Researcher: How does a nanobody grip a helical surface where glutamates, which are costly to take out of water, lie among nonpolar side chains? That is the problem posed by an HRDC domain-containing protein from Pseudomonadota.

The target is: MLRAIAAAPPRRKSRLAPSSGGVHDDEDPLFLALRAWRRETATEKGVPAYVILHDVTLREIAARRPATLDELGEISGLGTKKLEAYGEAVLEVVAEG

The starting nanobody is: EVQLVESGGGLVQPGGSLRLSCAASGFTVEDAWLSWVRQAPGKGLEWIGRIAAELPPRYNPSLKSLVTISRDNSKNTLYLQMNSLRAEDTATYYCARARPLFPPSSRSPLSGLAYWGQGTTVTVSS

Modeller: Every structure and outcome here is a computational prediction, and none is an assay result. Numbering runs sequentially along each chain, without an antibody scheme.

Researcher: In the binder, Arg50 of CDR2 forms a salt bridge with target Glu96, and Pro103 of CDR3 rests on target Ala89 and Glu92. Gain, loss or no change from R50L with P103S?

Modeller: A predicted loss, with no reliable pose. Removing either the charge pair or the ring's packing could be responsible.

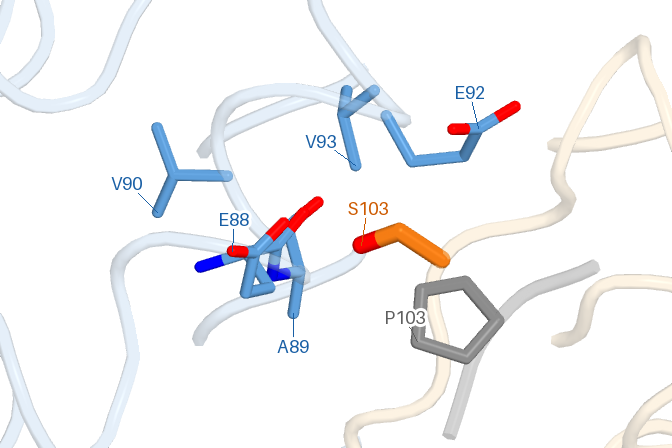
P103S overlaid on the earlier pose near target Ala89 and Glu92, with the old side chain gray, the new one orange and target residues blue. Throughout, dashed lines are the polar contacts of just the one model drawn; only those that persist from model to model count as bonds in the text.

Researcher: In CDR3, Pro100 lies against target Glu40, Thr41 and Glu44, its backbone hydrogen-bonded to Trp37, while binder Pro104 grazes target Glu92. Would P100A with P104A hold more firmly?

Modeller: No, about as firmly in the prediction, so the start remains the current lead. Ala100 keeps the backbone bond and adds one to target Glu44. Binder Arg99 loses its Glu44 salt bridge, while Leu55 reaches target Pro29. These shifts may cancel.

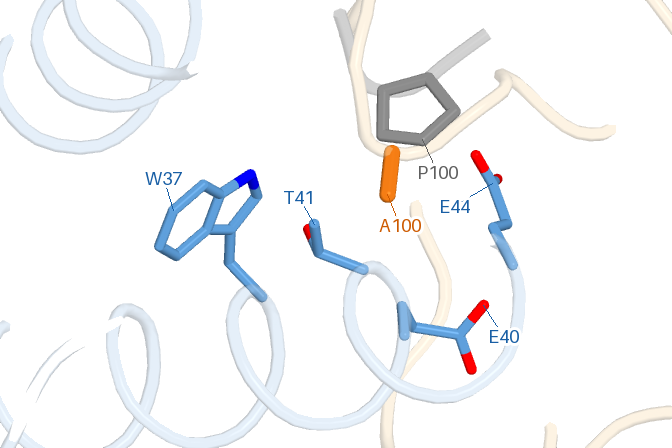
P100A beside target Trp37, Glu40, Thr41 and Glu44.

Researcher: Arg58 in CDR2 lies against target Glu96 and pairs with its charge. Is R58I, with P103L over target Ala89 and Glu92, predicted to be the better binder?

Modeller: No, predicted worse, and its placement is uncertain. Isoleucine cannot form the salt bridge, and leucine may loosen CDR3.

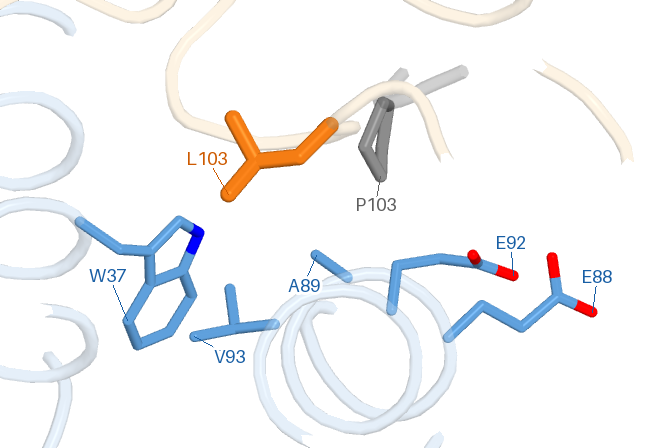
P103L near target Ala89, Glu92 and Val93.

Researcher: Does R50K with P100Q raise, lower or preserve binding? They replace a partner of target Glu96 and the proline against Glu40 and Thr41.

Modeller: They lower predicted binding, leaving no dependable pose. Lysine keeps the charge, so its different geometry or glutamine's extra length may be at fault.

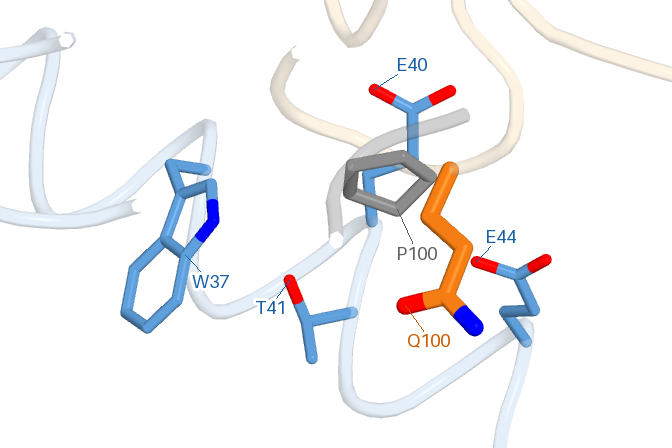
P100Q overlaid on the earlier pose near target Trp37, Glu40 and Thr41.

Researcher: Asp31 in CDR1 bridges to target Arg39 and touches Glu40, while Glu54 in CDR2 meets target Leu32. What happens with D31V and E54L, plus R58N opposite target Glu96?

Modeller: Predicted binding improves, and this candidate becomes the current lead. Val31 contacts target Ala36 and Glu40, Leu54 covers Leu32 and Ala36, and Asn58 hydrogen-bonds to Glu96. Better nonpolar matching may outweigh the lost salt bridges, though no substitution is isolated.

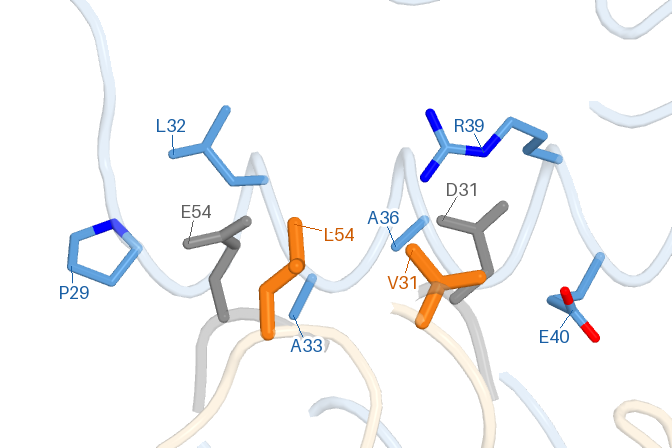
D31V and E54L near target Leu32, Ala36, Arg39 and Glu40.

Researcher: Binder Arg50 and Asn58 now engage target Glu96, and binder Ala53 touches target Ala33. Would R50S, A53F and N58L make binding worse or better?

Modeller: Far worse, as modelled, without a trustworthy pose. Glu96 presumably loses its polar partners, and phenylalanine may crowd the helix.

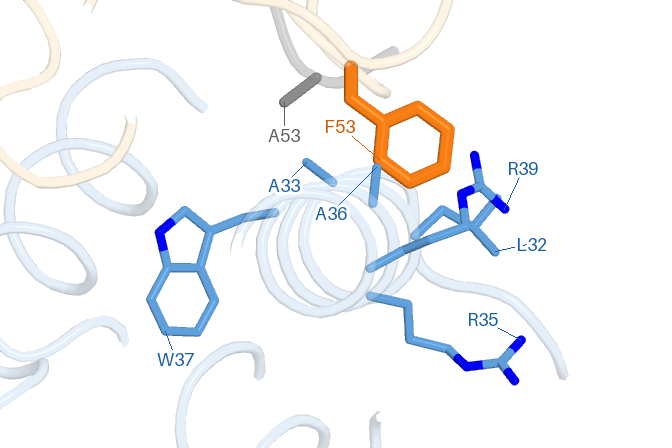
A53F overlaid on the earlier pose near target Leu32, Ala33 and Ala36.

Researcher: Binder Val31 sits on target Ala36 and Glu40, and Arg99 in CDR3 bridges to target Glu44. Gain, loss or no change from V31D with R99N?

Modeller: A large predicted gain, and both are carried forward. Asp31 recovers the salt bridge to target Arg39 despite the like charge of nearby Glu40, while Asn99 only brushes Glu44. CDR2 contacts shift: Ala52 meets target Glu96 and Leu55 meets Pro29, while Ala53 leaves target Ala33 and Leu54 leaves Ala36. The restored bridge plausibly helps, but so might replacing Arg99.

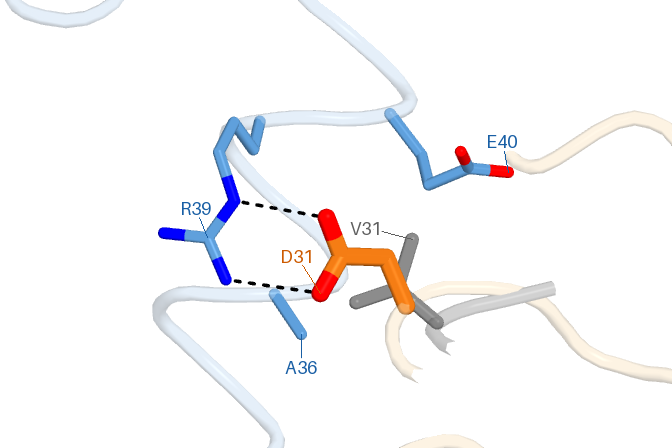
V31D beside target Ala36, Arg39 and Glu40.

Researcher: D31N, L54E and P100A replace the residues facing target Arg39, Leu32 and Trp37, respectively. Is this candidate predicted to be better?

Modeller: No, predicted far worse, with no settled pose. Ala100 is tolerated in an earlier candidate, so suspicion falls on neutralizing Asp31 and putting a charge beside target Leu32.

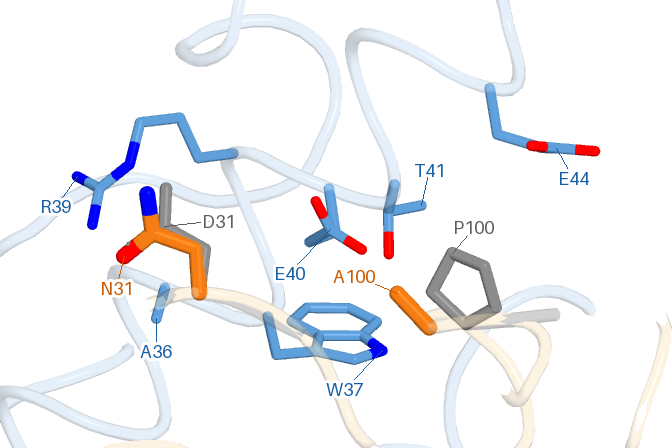
P100A and D31N overlaid on the earlier pose near target Trp37, Arg39 and Glu40.

Researcher: Trp33 in CDR1 spans target Glu92, Val93 and Glu96, whereas Pro104 scarcely reaches Glu92. Does W33H with P104N raise, lower or preserve binding?

Modeller: It sharply lowers predicted binding, and the new contacts are uncertain. Histidine may be too small and polar to replace the indole.

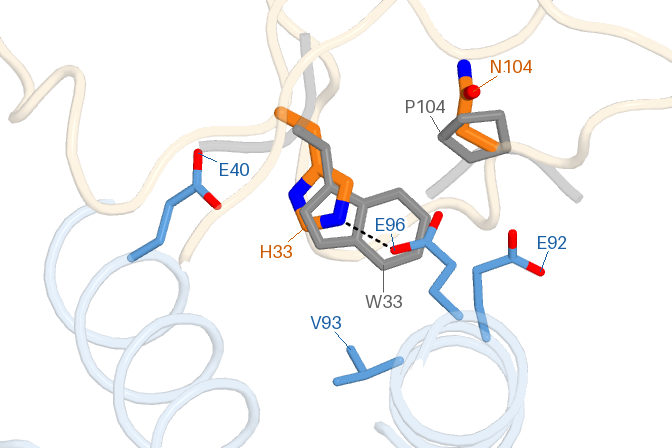
W33H and P104N near target Glu92, Val93 and Glu96.

Researcher: Binder Leu54 touches target Leu32, Leu55 nestles among target Pro29, Ala33, Glu96 and Gly97, and Asn99 skims target Glu44. What happens with L54V, L55K and N99K?

Modeller: Binding is expected to deteriorate greatly. Val54 contacts target Pro29, Leu32 and Ala33, but Lys55 retains only Gly97, Lys99 hardly reaches Glu44, and binder Ala52 leaves Glu96. Lost packing at position 55 seems the likeliest cause.

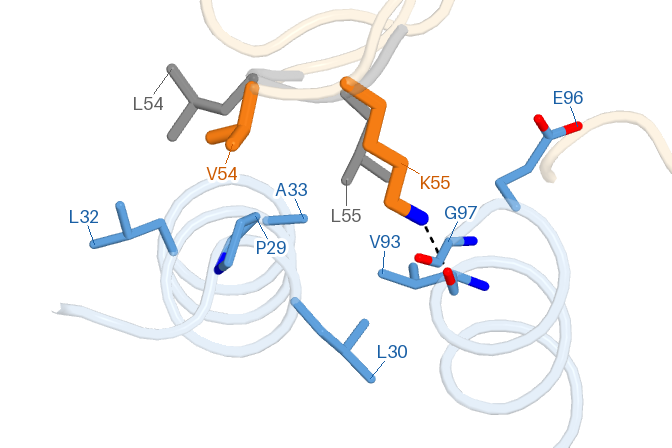
L55K and L54V near target Pro29, Leu32, Ala33 and Gly97.

Researcher: Leu101 in CDR3 lies against target Thr41, Lys45 and Tyr86. Would L101N, with P104Y at the fringe of target Glu92, be worse or better?

Modeller: Far worse in the prediction, with no convincing pose. Asparagine probably suits that patch less than a hydrophobic side chain, although the tyrosine could also interfere.

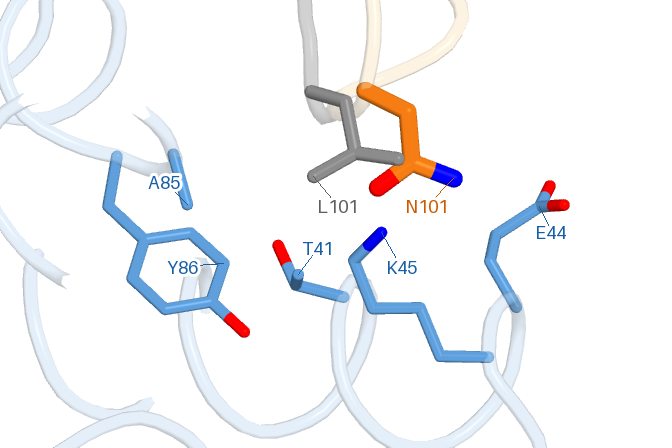
L101N near target Thr41, Lys45 and Tyr86.

Researcher: Binder Trp33 covers target Val93, Arg97 in CDR3 bridges to target Glu40, and Pro100 bonds to target Trp37. Gain, loss or no change from W33K, R97K and P100T?

Modeller: A large predicted loss, despite new polar contacts. Lys33 bridges to target Glu96, Lys97 to Glu40 and Glu44, and Thr100 adds a hydrogen bond to Glu44. However, the indole's packing disappears, along with some from binder Arg50, Ala52 and Leu55. Charge pairs apparently cannot make up for that.

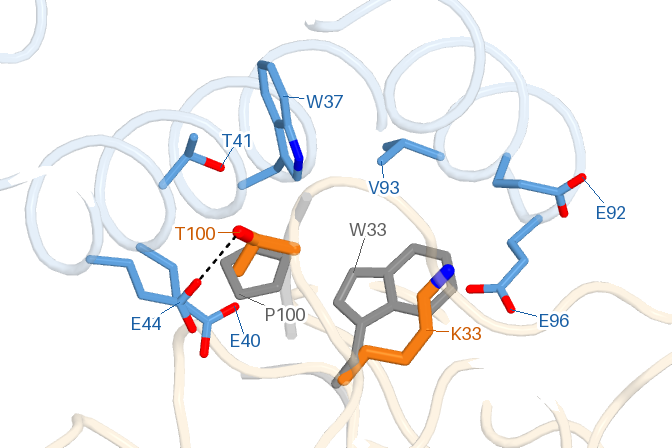
P100T and W33K near target Trp37, Glu44, Val93 and Glu96.

Researcher: Would L55F, P100Q and P103T give a firmer hold? The old residues rest on target Ala33, Thr41 and Ala89, respectively, among others.

Modeller: No, a far weaker predicted hold, with the placement unresolved. Replacing two prolines may relax CDR3, and phenylalanine may fit poorly in leucine's space.

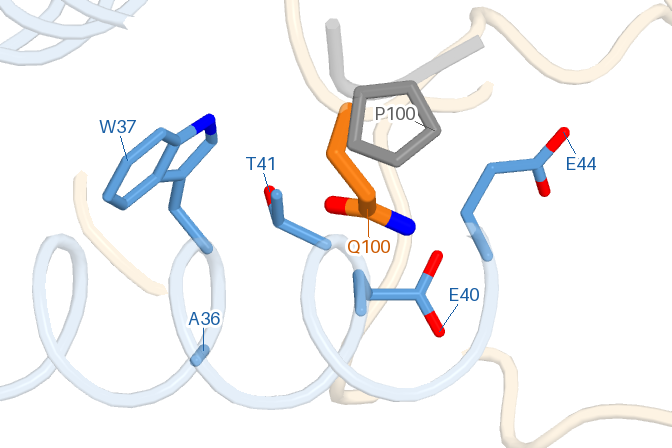
P100Q overlaid on the earlier pose near target Trp37, Thr41 and Glu44.

Researcher: Binder Trp33 covers target Glu92, Val93 and Glu96, and Asn58 hydrogen-bonds to that same Glu96. Is W33F with N58I predicted to be better?

Modeller: No, predicted far worse. Phe33 keeps only target Val93, and Ile58 scarcely meets Glu96. Binder Ala53 regains target Ala33, but Ala52 and Leu55 lose contacts. The smaller ring and the missing hydrogen bond could both matter.

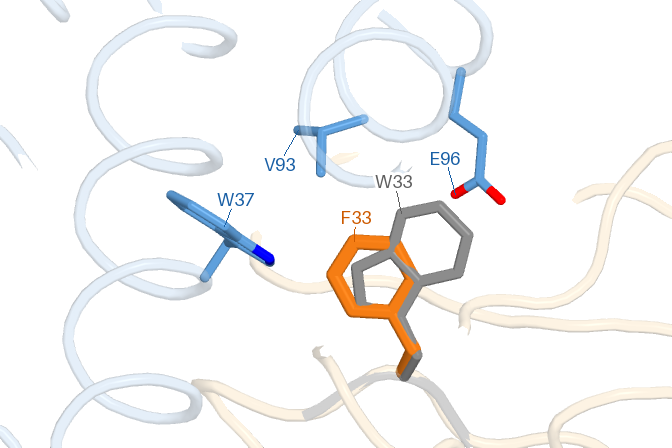
W33F near target Trp37, Val93 and Glu96, with the old binder overlaid on the new pose.

Researcher: Does L55T with P104L raise, lower or preserve binding? The old leucine reaches from target Pro29 to Gly97, while the proline just brushes Glu92.

Modeller: It greatly lowers computed binding, and no pose is dependable. Threonine may be too short and polar to fill leucine's place.

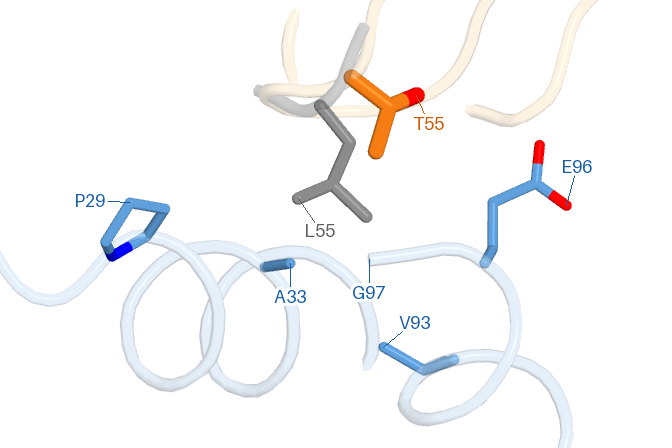
L55T near target Pro29, Ala33, Glu96 and Gly97.

Researcher: What happens with W33M and L55S, which replace the indole on target Val93 and the leucine on target Pro29 and Ala33?

Modeller: Predicted binding deteriorates severely, with no clear pose. Shrinking both side chains probably removes too much nonpolar surface.

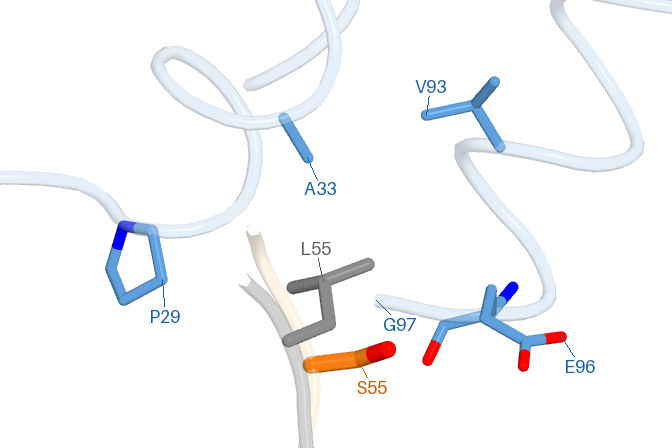
L55S overlaid on the earlier pose near target Pro29, Ala33 and Glu96.

Researcher: In CDR3, Arg97 pairs with target Glu40, and Ser105 grazes target Glu92. Would R97K with S105R be worse or better?

Modeller: Neither, as modelled, so the current lead stays. Lys97 keeps the bridge, and Arg105 settles against target Glu92 as binder Trp33 leaves it. That looks like an even exchange.

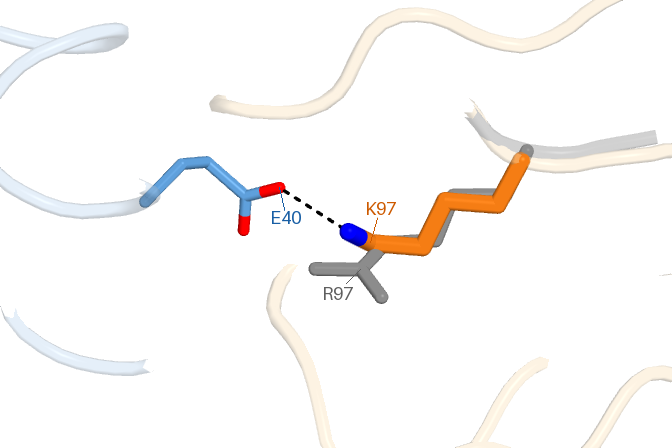
R97K beside target Glu40.

Researcher: Binder Asn99 skims target Glu44, and Pro100 fits against target Glu40, Thr41 and Glu44. Gain, loss or no change from N99H with P100K?

Modeller: A large predicted loss, without a reliable pose. Despite the nearby acids, lysine may be too long here, though histidine's share is unknown.

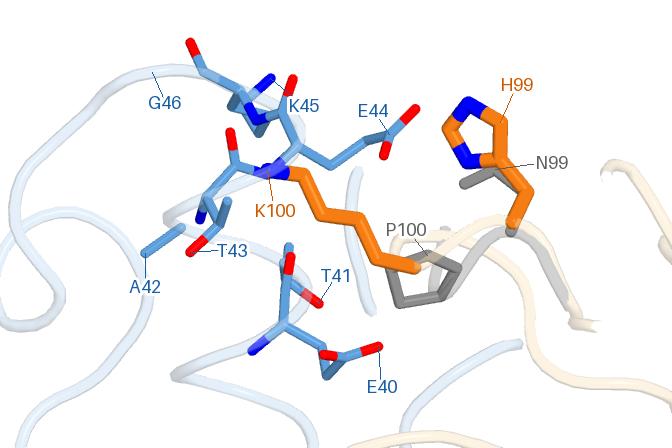
P100K and N99H overlaid on the earlier pose near target Glu40, Thr41 and Glu44.

Researcher: Binder Leu54 touches target Leu32, and Asn58 hydrogen-bonds to target Glu96. Would L54V with N58R hold more firmly?

Modeller: Yes, more firmly in the prediction, and both are kept. Val54 contacts target Pro29 and Leu32. Arg58 bridges to target Glu96 and hydrogen-bonds to the backbone of Ala95 and Glu96. Binder Ala53 regains target Ala33, while Pro100 leaves Glu44. Arginine plausibly suits this acidic helix end, though valine may contribute too.

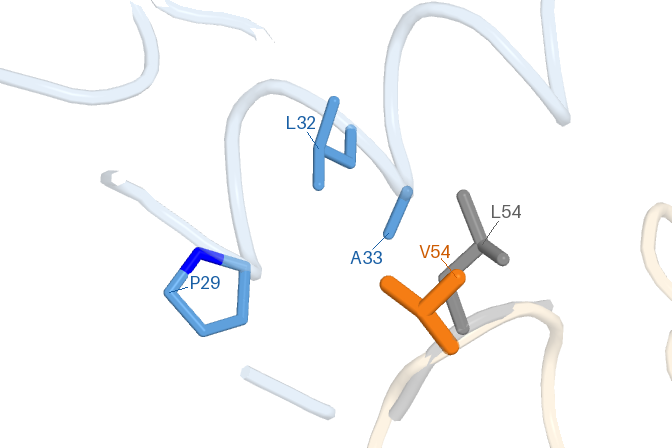
L54V near target Pro29, Leu32 and Ala33, with the old binder overlaid on the new pose.

Researcher: Which candidate ranks highest overall?

Modeller: That one, with a confidently modelled interface and far better predicted binding than the start. Its net substitutions are E54V and R99N.

Its sequence is: EVQLVESGGGLVQPGGSLRLSCAASGFTVEDAWLSWVRQAPGKGLEWIGRIAAVLPPRYNPSLKSLVTISRDNSKNTLYLQMNSLRAEDTATYYCARANPLFPPSSRSPLSGLAYWGQGTTVTVSS

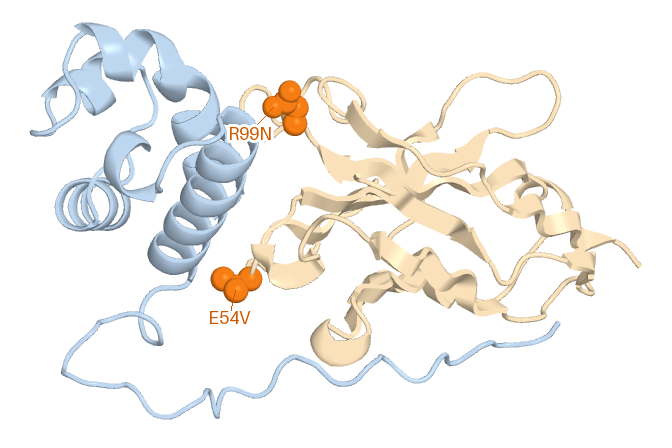
The final complex, with the target pale blue, the binder pale orange and the E54V and R99N side chains as orange spheres.

Researcher: What does this target want from a binder?

Modeller: The predictions favor nonpolar packing supported by well-placed charges. For packing, they favor tryptophan at binder position 33 over target Val93 and Glu96, leucine at 55 between target Pro29, Ala33 and the chain's end, and valine or leucine at 54 against target Leu32. In CDR3, they favor Leu101 on target Tyr86, Pro103 on target Ala89 and Glu92, and a compact residue at 100, proline or perhaps alanine, whose backbone bonds to target Trp37.

For charges, they favor binder Asp31 opposite target Arg39, binder Arg50 and Arg58 around target Glu96, and arginine or lysine at 97 opposite target Glu40. A salt bridge from position 99 to target Glu44 appears dispensable.

They disfavor shrinking Trp33, making 55 or 101 polar, putting long side chains at 100, and trading packing for extra charge pairs. Because every candidate combines substitutions, each of these preferences remains an inference.